A binder for this site on polyneuridine-aldehyde esterase had to recognize two kinds of surface at once. One was a greasy helix rich in leucine and alanine, with few polar side chains to fix a partner's position. The other was a group of neighboring helices and loops, where nonpolar patches lay among charges and exposed backbone.

Target sequence: MLDRTLATTPAITLMPSSLSANAGLALLSALSIFAASPATAAPVQGLPTIVLVHGAFADGSSWSGVIGALQHQGYRVTAVQNPLTSLADDVAATRRVLERQRGDVLLVGHSWGGAVVTESGNADNVKGIVYLSALVPDAGESVGTLLARLKAPMEGLQPDAHGLVWLDDAAAYQHVMAADVPLAKVRQLAAVQQPMTAAAFDDTVTQAAWHRKPTWYLITDHDNALRPDVRRAIAKQIGATSTSIASSHLSLVAQPAKVAEFIAHAARSIGTPSQ

Starting binder, a 94-residue helical miniprotein: SPYSAYFALRDLEAVDEVIEALKDSLKEELGDEFDYDLLERFAEDEERKKKLAEWLRDFLNGLIFYAEDPEEAEEYVEEEGEEFIEFLEEKGSQ

Predicted starting complex, target first:
């Protein structure tokens, strides 16, 4: 794929005046020594399937870079397409995906998807949960009551006449969700967003899987959707293995290989007992 | 692929292989306008190699980000190529 893209650069090399005087081409040529591999490797025996759960104002396509990186490493990966209409609806959609998996699952939740995986992660085949800048209620809590308890109530979201919250303005979307992503890509993300049903933030988790399953938490240091200190408090409360990344809220878009590396670390931890 | 390169560059021995490949590819593209002794300084200094690996992995993240947009990828590579030369000159010169 990179080699095919670089192979089509002959049109650029064939452009008049210069055969090549571009340091970028030299860089690509040197990096091509890591010869082309199949687009995906054969699945690795003994590792869990990875199930990816998006948050508000997104859909499954936000995972595309993470999916590519994980598949290249030999993971079986699937992403949900959740409706964002209620916690119960998103949990049901996620459970339908989990029921299709024949082996162990590592369940991954981004943002609002953290509440979804906290409830759906109680499924027997889920052996661990990865949280990416996620909202993680306890049993009997909603996202709303969690944030109130942490003195970070959600403000400034205006539901439409149907109770849906949209991030329609691309510059506002960029500032809140993806400050480290170019505006042209942000326009694409905004165009495919699932709007968020405001009432879903009041839905309560009934059983919090993080009490019984090992957890990992990736903290976003430049996140305008919620202060990093609040997310550190969540990671500490749930006892997650945590680290941080210098990224906006949409780390899965901005730094897909680094996010995939964090997920793969968790997957290896549950697939192979500690050495 | 950019994925293969990204994960390979966790290993400093893979960085050594890139440095050797850069000697050939930079000579082809820049001729005498680059100070090739800078590459030896990276090859001989573990701290410089770690910084080079970090720079290269960040570059590869950007390629993955732009993978489905050939025009944006081309512009990214051109801009980062200039940044790469500045990086080598800055970190290789002390």
């Amino acid at each position: 794929m990179l080699d095919r893209t670089l192979a089509t650069t002959p049109a650029i090399t064939l452009m008049p005046s210069s055969l090549s005087a571009n340091a970028g081409l030299a860089l690509l040529s040197a990096l091509s020594i890591f010869a082309a591999s199949p687009a995906t490797a054969a699945p690795v025996q003994g590792l869990p399937t990875i199930v990816l759960v998006h948050g508000a104002f997104a859909d499954g396509s936000s995972w595309s870079g993470v999916i590519g990186a994980l598949q290249h490493q030999g993971y079986r990966v699937t992403a949900v397409q959740n409706p964002l209409t209620s916690l119960a609806d998103d949990v049901a959609a996620t459970r339908r995906v989990l029921e299709r998996q024949r082996g162990d699952v590592l369940l991954v939740g981004h943002s609002w998807g953290g509440a979804v995986v906290t409830e759906s992660g109680n499924a027997d085949n889920v052996k661990g949960i990865v949280y990416l800048s996620a909202l993680v209620p306890d049993a009997g809590e909603s996202v709303g009551t969690l944030l109130a308890r942490l003195k970070a109530p959600m403000e400034g979201l205006q539901p439409d006449a149907h109770g849906l919250v949209w991030l329609d303005d691309a510059a506002a979307y960029q500032h809140v969700m993806a400050a480290d992503v170019p505006l042209a890509k942000v326009r694409q993300l905004a165009a495919v967003q699932q709007p968020m049903t405001a009432a879903a933030f009041d839905d309560t988790v009934t059983q919090a899987a993080w009490h019984r399953k090992p957890t990992w938490y990736l903290i976003t240091d430049h996140d305008n959707a919620l202060r990093p200190d609040v997310r550190r408090a969540i990671a500490k409360q749930i006892g997650a293995t945590s680290t941080s990344i210098a990224s906006s809220h949409l780390s899965l878009v901005a730094q897909p290989a680094k996010v995939a590396e964090f997920i793969a670390h968790a997957a290896r931890s549950i697939g192979t007992p500690s050495q | 692929s950019p994925y293969s390169a990204y994960f390979a560059l966790r290993d400093l021995e893979a960085v050594d292989e890139v440095i050797e490949a850069l000697k050939d590819s930079l000579k082809e593209e820049l001729g005498d306008e680059f100070d090739y002794d800078l590459l030896e300084r990276f090859a001989e200094d573990e701290e410089r190699k770690k910084k080079l690996a970090e720079w290269l992995r960040d570059f590869l993240n950007g390629l993955i980000f732009y993978a489905e947009d050939p025009e944006e990828a081309e512009e990214y590579v051109e801009e980062e190529g200039e940044e790469f030369i500045e990086f080598l000159e800055e970190k290789g010169s002390q």

All structures and outcomes here were computed rather than measured, and the predictions may be mistaken.

In the starting model, binder helix 2 lay along the greasy helix, over target A26, A30 and F34. Helix 1 reached from target F34 to H72 and E261, helix 4 spanned target L27, A257 and P182, and helix 5 covered target A23 to L28. Each trial mutated the incumbent, the best design up to that point.

The first trial combined F7S and L22I, and predicted affinity was essentially unchanged. In helix 1, the small serine gave up the phenylalanine's contact with target Q73, while in helix 2 isoleucine rested on target A30 as leucine had. Small gains elsewhere accompanied the loss of binder S25's hydrogen bond. The starting design remained the incumbent.

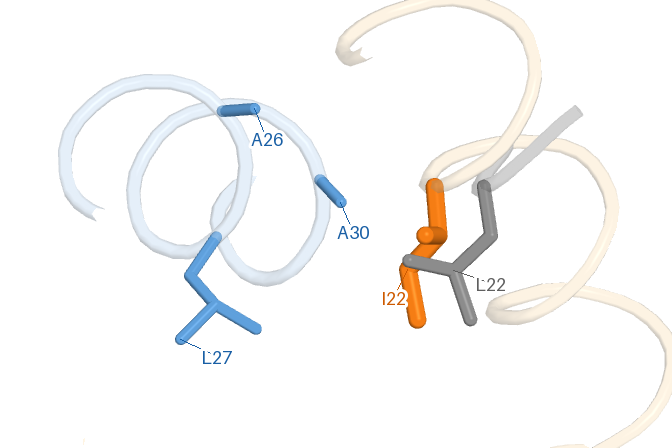
Binder L22I beside target A26, L27 and A30, with the old side chain gray, the new one orange and target residues blue. Dashes in these pictures mark polar contacts in a single prediction; a bond that most other predictions lack is treated as absent in the text.

With R57E, Y66R and E74L, the binder ranked worse and could no longer be placed reliably. R57, in helix 4, had formed a salt bridge with target E261, so the charge reversal may have introduced repulsion. Binder Y66 had only grazed target P182, and E74 had no lasting contact. The cost could not be assigned to one mutation, and none was kept.

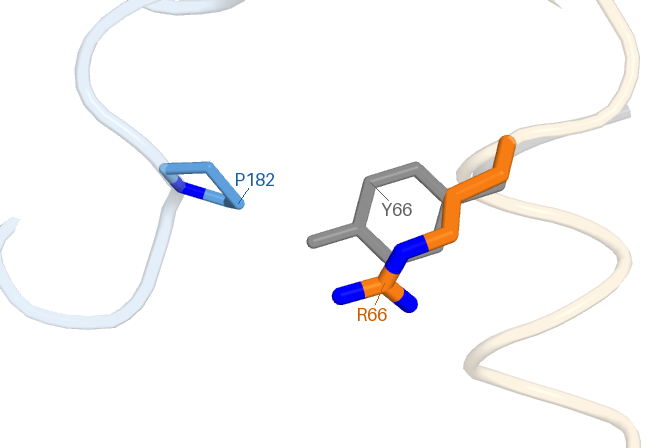
Binder Y66R near target P182.

Pairing N61I with E74K decreased predicted affinity and left the binding geometry uncertain. N61, in helix 4, had lain against target Q255 and hydrogen-bonded to the backbone of A257. An isoleucine side chain cannot make such a bond, a plausible cause, although the change at binder 74 may have contributed. Both were discarded.

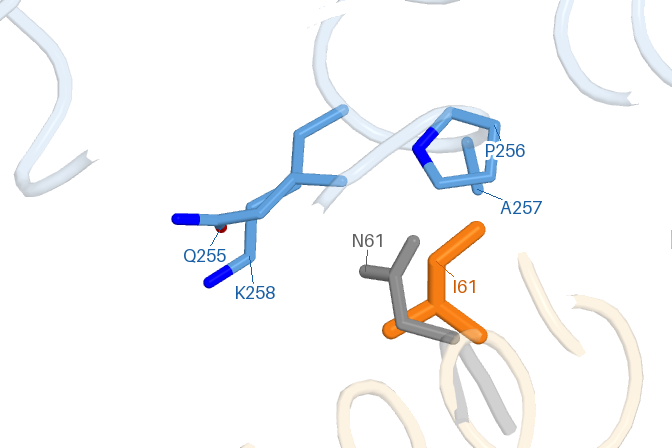
Binder N61I, laid onto the earlier pose, with target Q255, P256, A257 and K258.

The combination of S4A, F59L and N61E was computed to be favorable and became the incumbent. Binder E61 hydrogen-bonded to the backbone of both target A257 and K258. A carboxylate suits the free amide groups at the start of a helix, which could explain why glutamate fared better here than isoleucine. The other mutations thinned the interface: A4 lost serine's bond to target H72, and L59 only brushed target L27 and L31, where phenylalanine had covered both and L28. E61 was thus the likeliest contributor, though it was not tested alone.

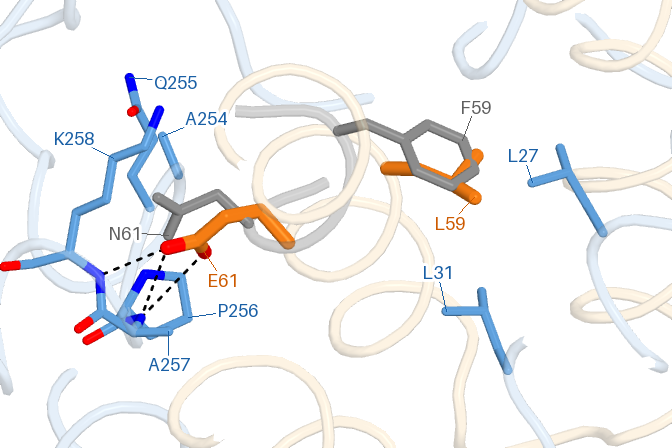
Binder N61E and F59L with target L27, L31 and A254 through K258.

Y6V with L22I ranked far worse, yielding no dependable complex. Binder Y6 had reached from helix 1 to target A257 and K258, a distance valine was probably too short to span. Since L22I had been tolerated earlier, suspicion fell on the loss of tyrosine. The incumbent stood.

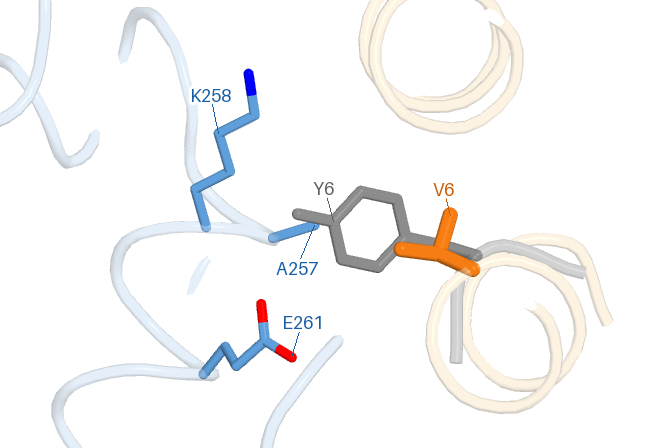
Binder Y6V, superimposed on the earlier pose, with target A257, K258 and E261.

Y3Q alone sharply decreased predicted affinity, and the binder's placement became uncertain. Y3, in helix 1, had lain over target G68, A69 and H72 and hydrogen-bonded to the backbone of G65. Glycine and alanine leave a shallow surface well suited to a flat ring. Glutamine can form hydrogen bonds but presumably could not replace that covering, and tyrosine was retained.

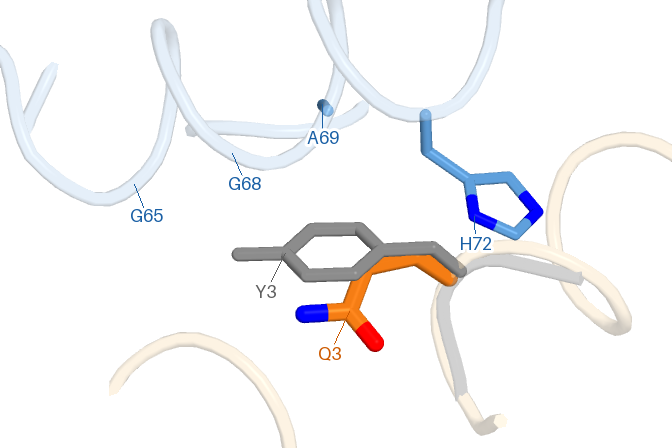
Binder Y3Q, laid onto the earlier pose, with target G65, G68, A69 and H72.

E29I and L60I together were computed to be strongly unfavorable, with no well-defined binding mode. Binder E29 had rested on target N22, L25 and A26, whereas L60 had scarcely reached target L31. Two β-branched residues may have strained the binder's helices, but the contacts did not settle the cause. Neither was carried forward.

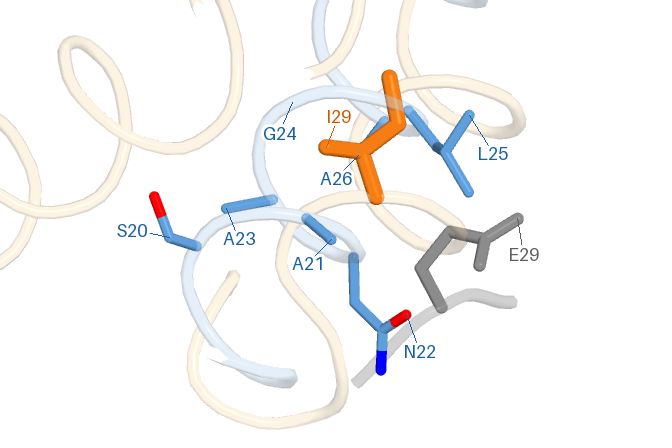
Binder E29I, placed on the earlier pose, beside target S20 through A26.

Predicted affinity increased greatly with the single mutation F65M, which gave a new incumbent. Methionine, in helix 4, kept phenylalanine's contacts with target V181, P182 and K185 and also reached V253, though not in every later model. Its flexible chain may have fitted this uneven patch better than a rigid ring. Elsewhere, binder Y6 gained a hydrogen bond to target E261, F7 met target H72, and R10 ceased to crowd the like-charged target R268. Binder R57 lost its salt bridge, which was evidently dispensable in this design.

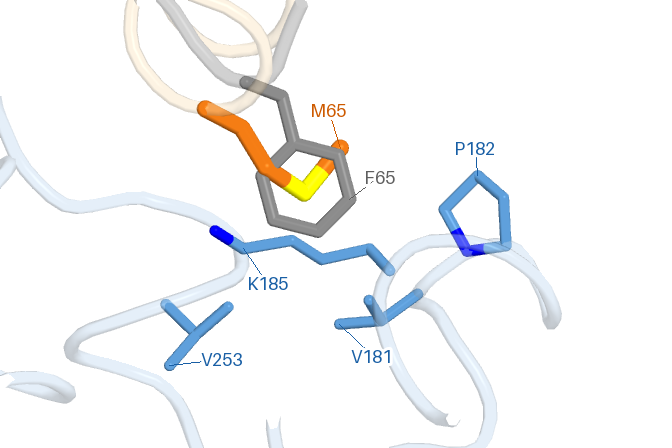
Binder F65M among target V181, P182, K185 and V253.

Y6K with A8M ranked far worse, and no trustworthy pose emerged. Lysine might have paired with target E261, but it removed the ring that had lain on A257 and the hydroxyl available to E261. Methionine also added bulk where binder A8 sat against target F34. Either could have been responsible, and both were dropped.

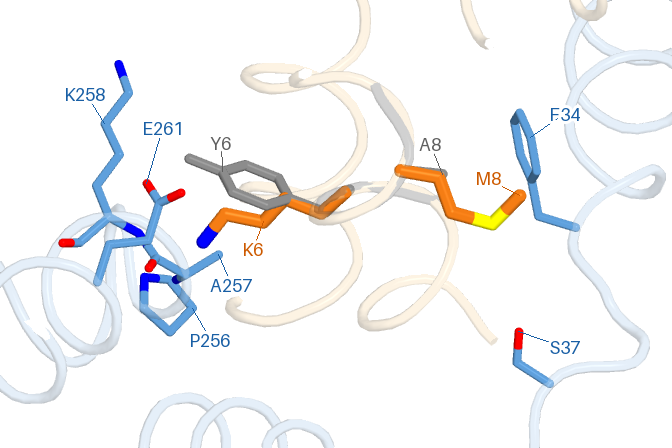
Binder Y6K and A8M, overlaid on the earlier pose, with target F34, S37, P256, A257, K258 and E261.

L59F and E72L increased predicted affinity, and both entered the incumbent. Restoring phenylalanine at binder 59 extended its contact from target L27 alone to L27, L28 and L31. In helix 5, L72 settled on target A184, which glutamate had hardly touched. Each placed more hydrocarbon against a nonpolar surface, though their shares of the gain were unresolved.

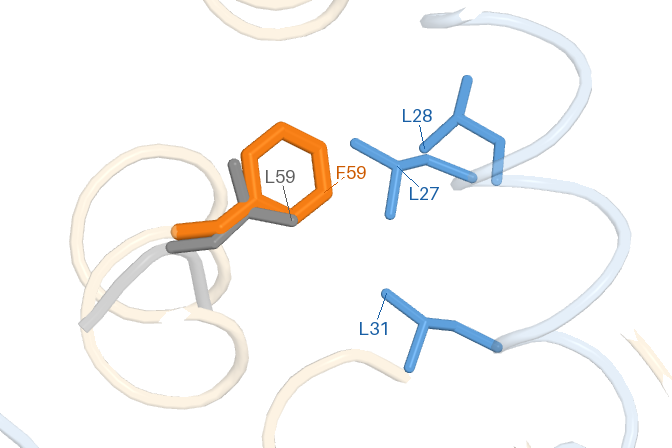
Binder L59F against target L27, L28 and L31.

A4E with E29S left the ranking about where it was, so the incumbent stayed. Binder E4 leaned on target H72. S29 lost contact with target L25 and A26 but preserved a backbone hydrogen bond with N22, suggesting that a long side chain was unnecessary there.

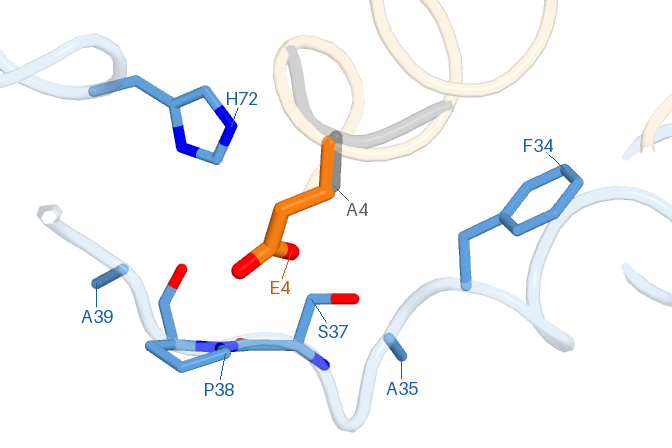
Binder A4E near target F34, A35, S37, P38, A39 and H72.

The set L9V, E17Y and M65W was computed to be highly unfavorable and was rejected. Binder V9 still touched target F34, and Y17 merely skimmed target I33. Tryptophan left target V181 and K185 for V253, A254 and P256, even making hydrogen bonds to the backbone, while binder Y6 lost its bond to target E261. The larger ring may have displaced the binder, consistent with methionine's advantage over phenylalanine, but its effect was not isolated.

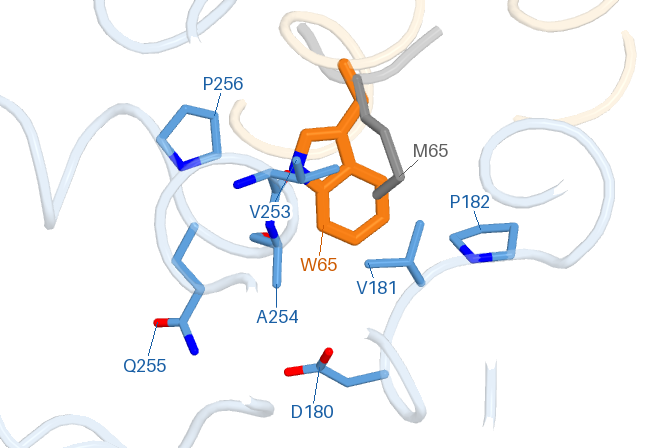
Binder M65W with target D180, V181, P182 and V253 through P256.

Predicted affinity decreased steeply with F7Q, L30N and Y66R, and the model gave no reliable arrangement. Binder F7 had by then covered target A69, H72, Q73 and E261, L30 had touched target L19 and N22, and Y66 had rested on target P182. All became more polar, probably sacrificing packing, although serine's earlier tolerance at position 7 cautioned against blaming F7Q alone. None was adopted.

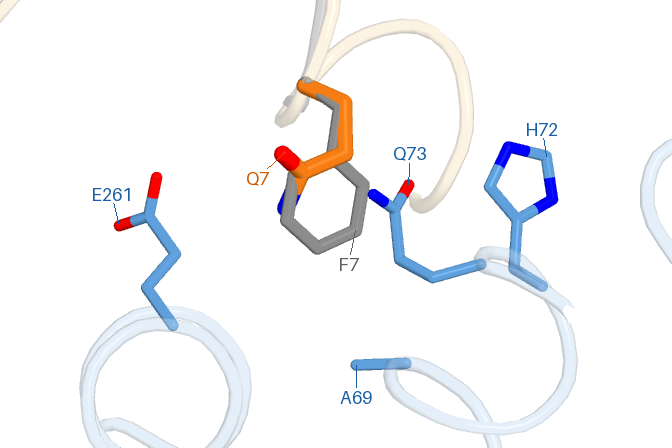
Binder F7Q, laid onto the earlier pose, with target A69, H72, Q73 and E261.

F7Y, L72A and G81K together ranked far worse than the incumbent, which was retained. Binder Y7 gained a hydrogen bond to the backbone of target A257 but left H72. A72 no longer reached target A184, and K81 pressed against target S20, A21, A23 and G24, where glycine had left room. Binder Y6 and D58 lost their bonds to target E261 and K258, respectively. The new contacts apparently did not repay the disturbance.

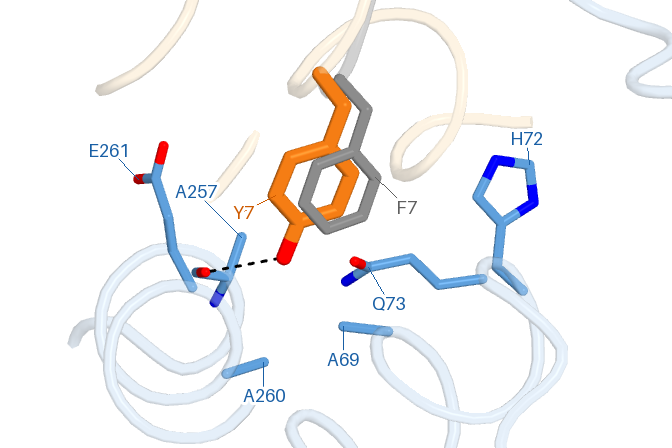
Binder F7Y with target A69, H72, Q73, A257, A260 and E261.

E29Q with E82D was computed to be roughly neutral and was not kept. Binder Q29 retained the backbone hydrogen bond with target N22 and still touched A26, while D82, in helix 5, met target S20. As with serine, position 29 appeared not to need a charge.

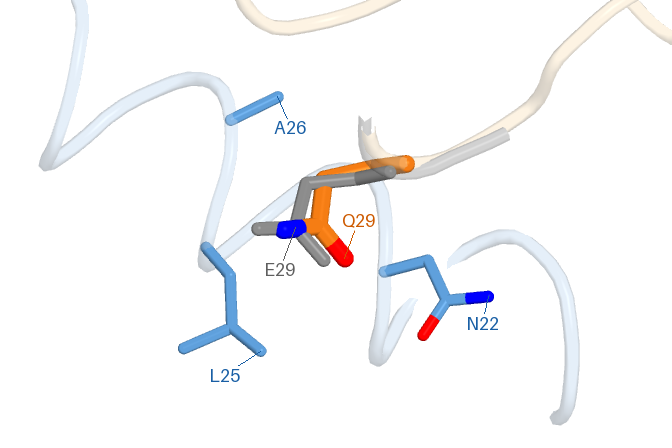
Binder E29Q beside target N22, L25 and A26.

The best design overall carried S4A, N61E, F65M and E72L, with F59 restored. It ranked far better than the start, and its interface was predicted with confidence.

Final binder: SPYAAYFALRDLEAVDEVIEALKDSLKEELGDEFDYDLLERFAEDEERKKKLAEWLRDFLEGLIMYAEDPELAEEYVEEEGEEFIEFLEEKGSQ

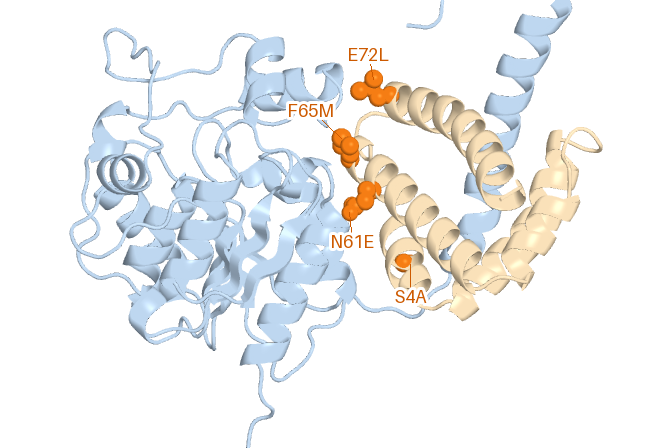
The final complex, with the target pale blue, the binder pale orange and side chains that differ from the start as orange spheres.

The predictions favored nonpolar cover for the target's greasy helix, including binder F59 over target L27, L28 and L31. The clearest preferences were for tyrosine at binder 3, over target G68 and A69, and flexible methionine at binder 65, against target V181, P182 and K185. Combined mutations also pointed to tyrosine at binder 6 beside target A257 and E261, glutamate at 61 for the target backbone at A257 and K258, and leucine at 72 on target A184. Binder 4 and 29 accepted several polar side chains. The predictions argued against replacing the tyrosines at 3 and 6 and, less certainly, against β-branching at 29, 60 or 61, large rings at 65, arginine at 66 and bulk at 81.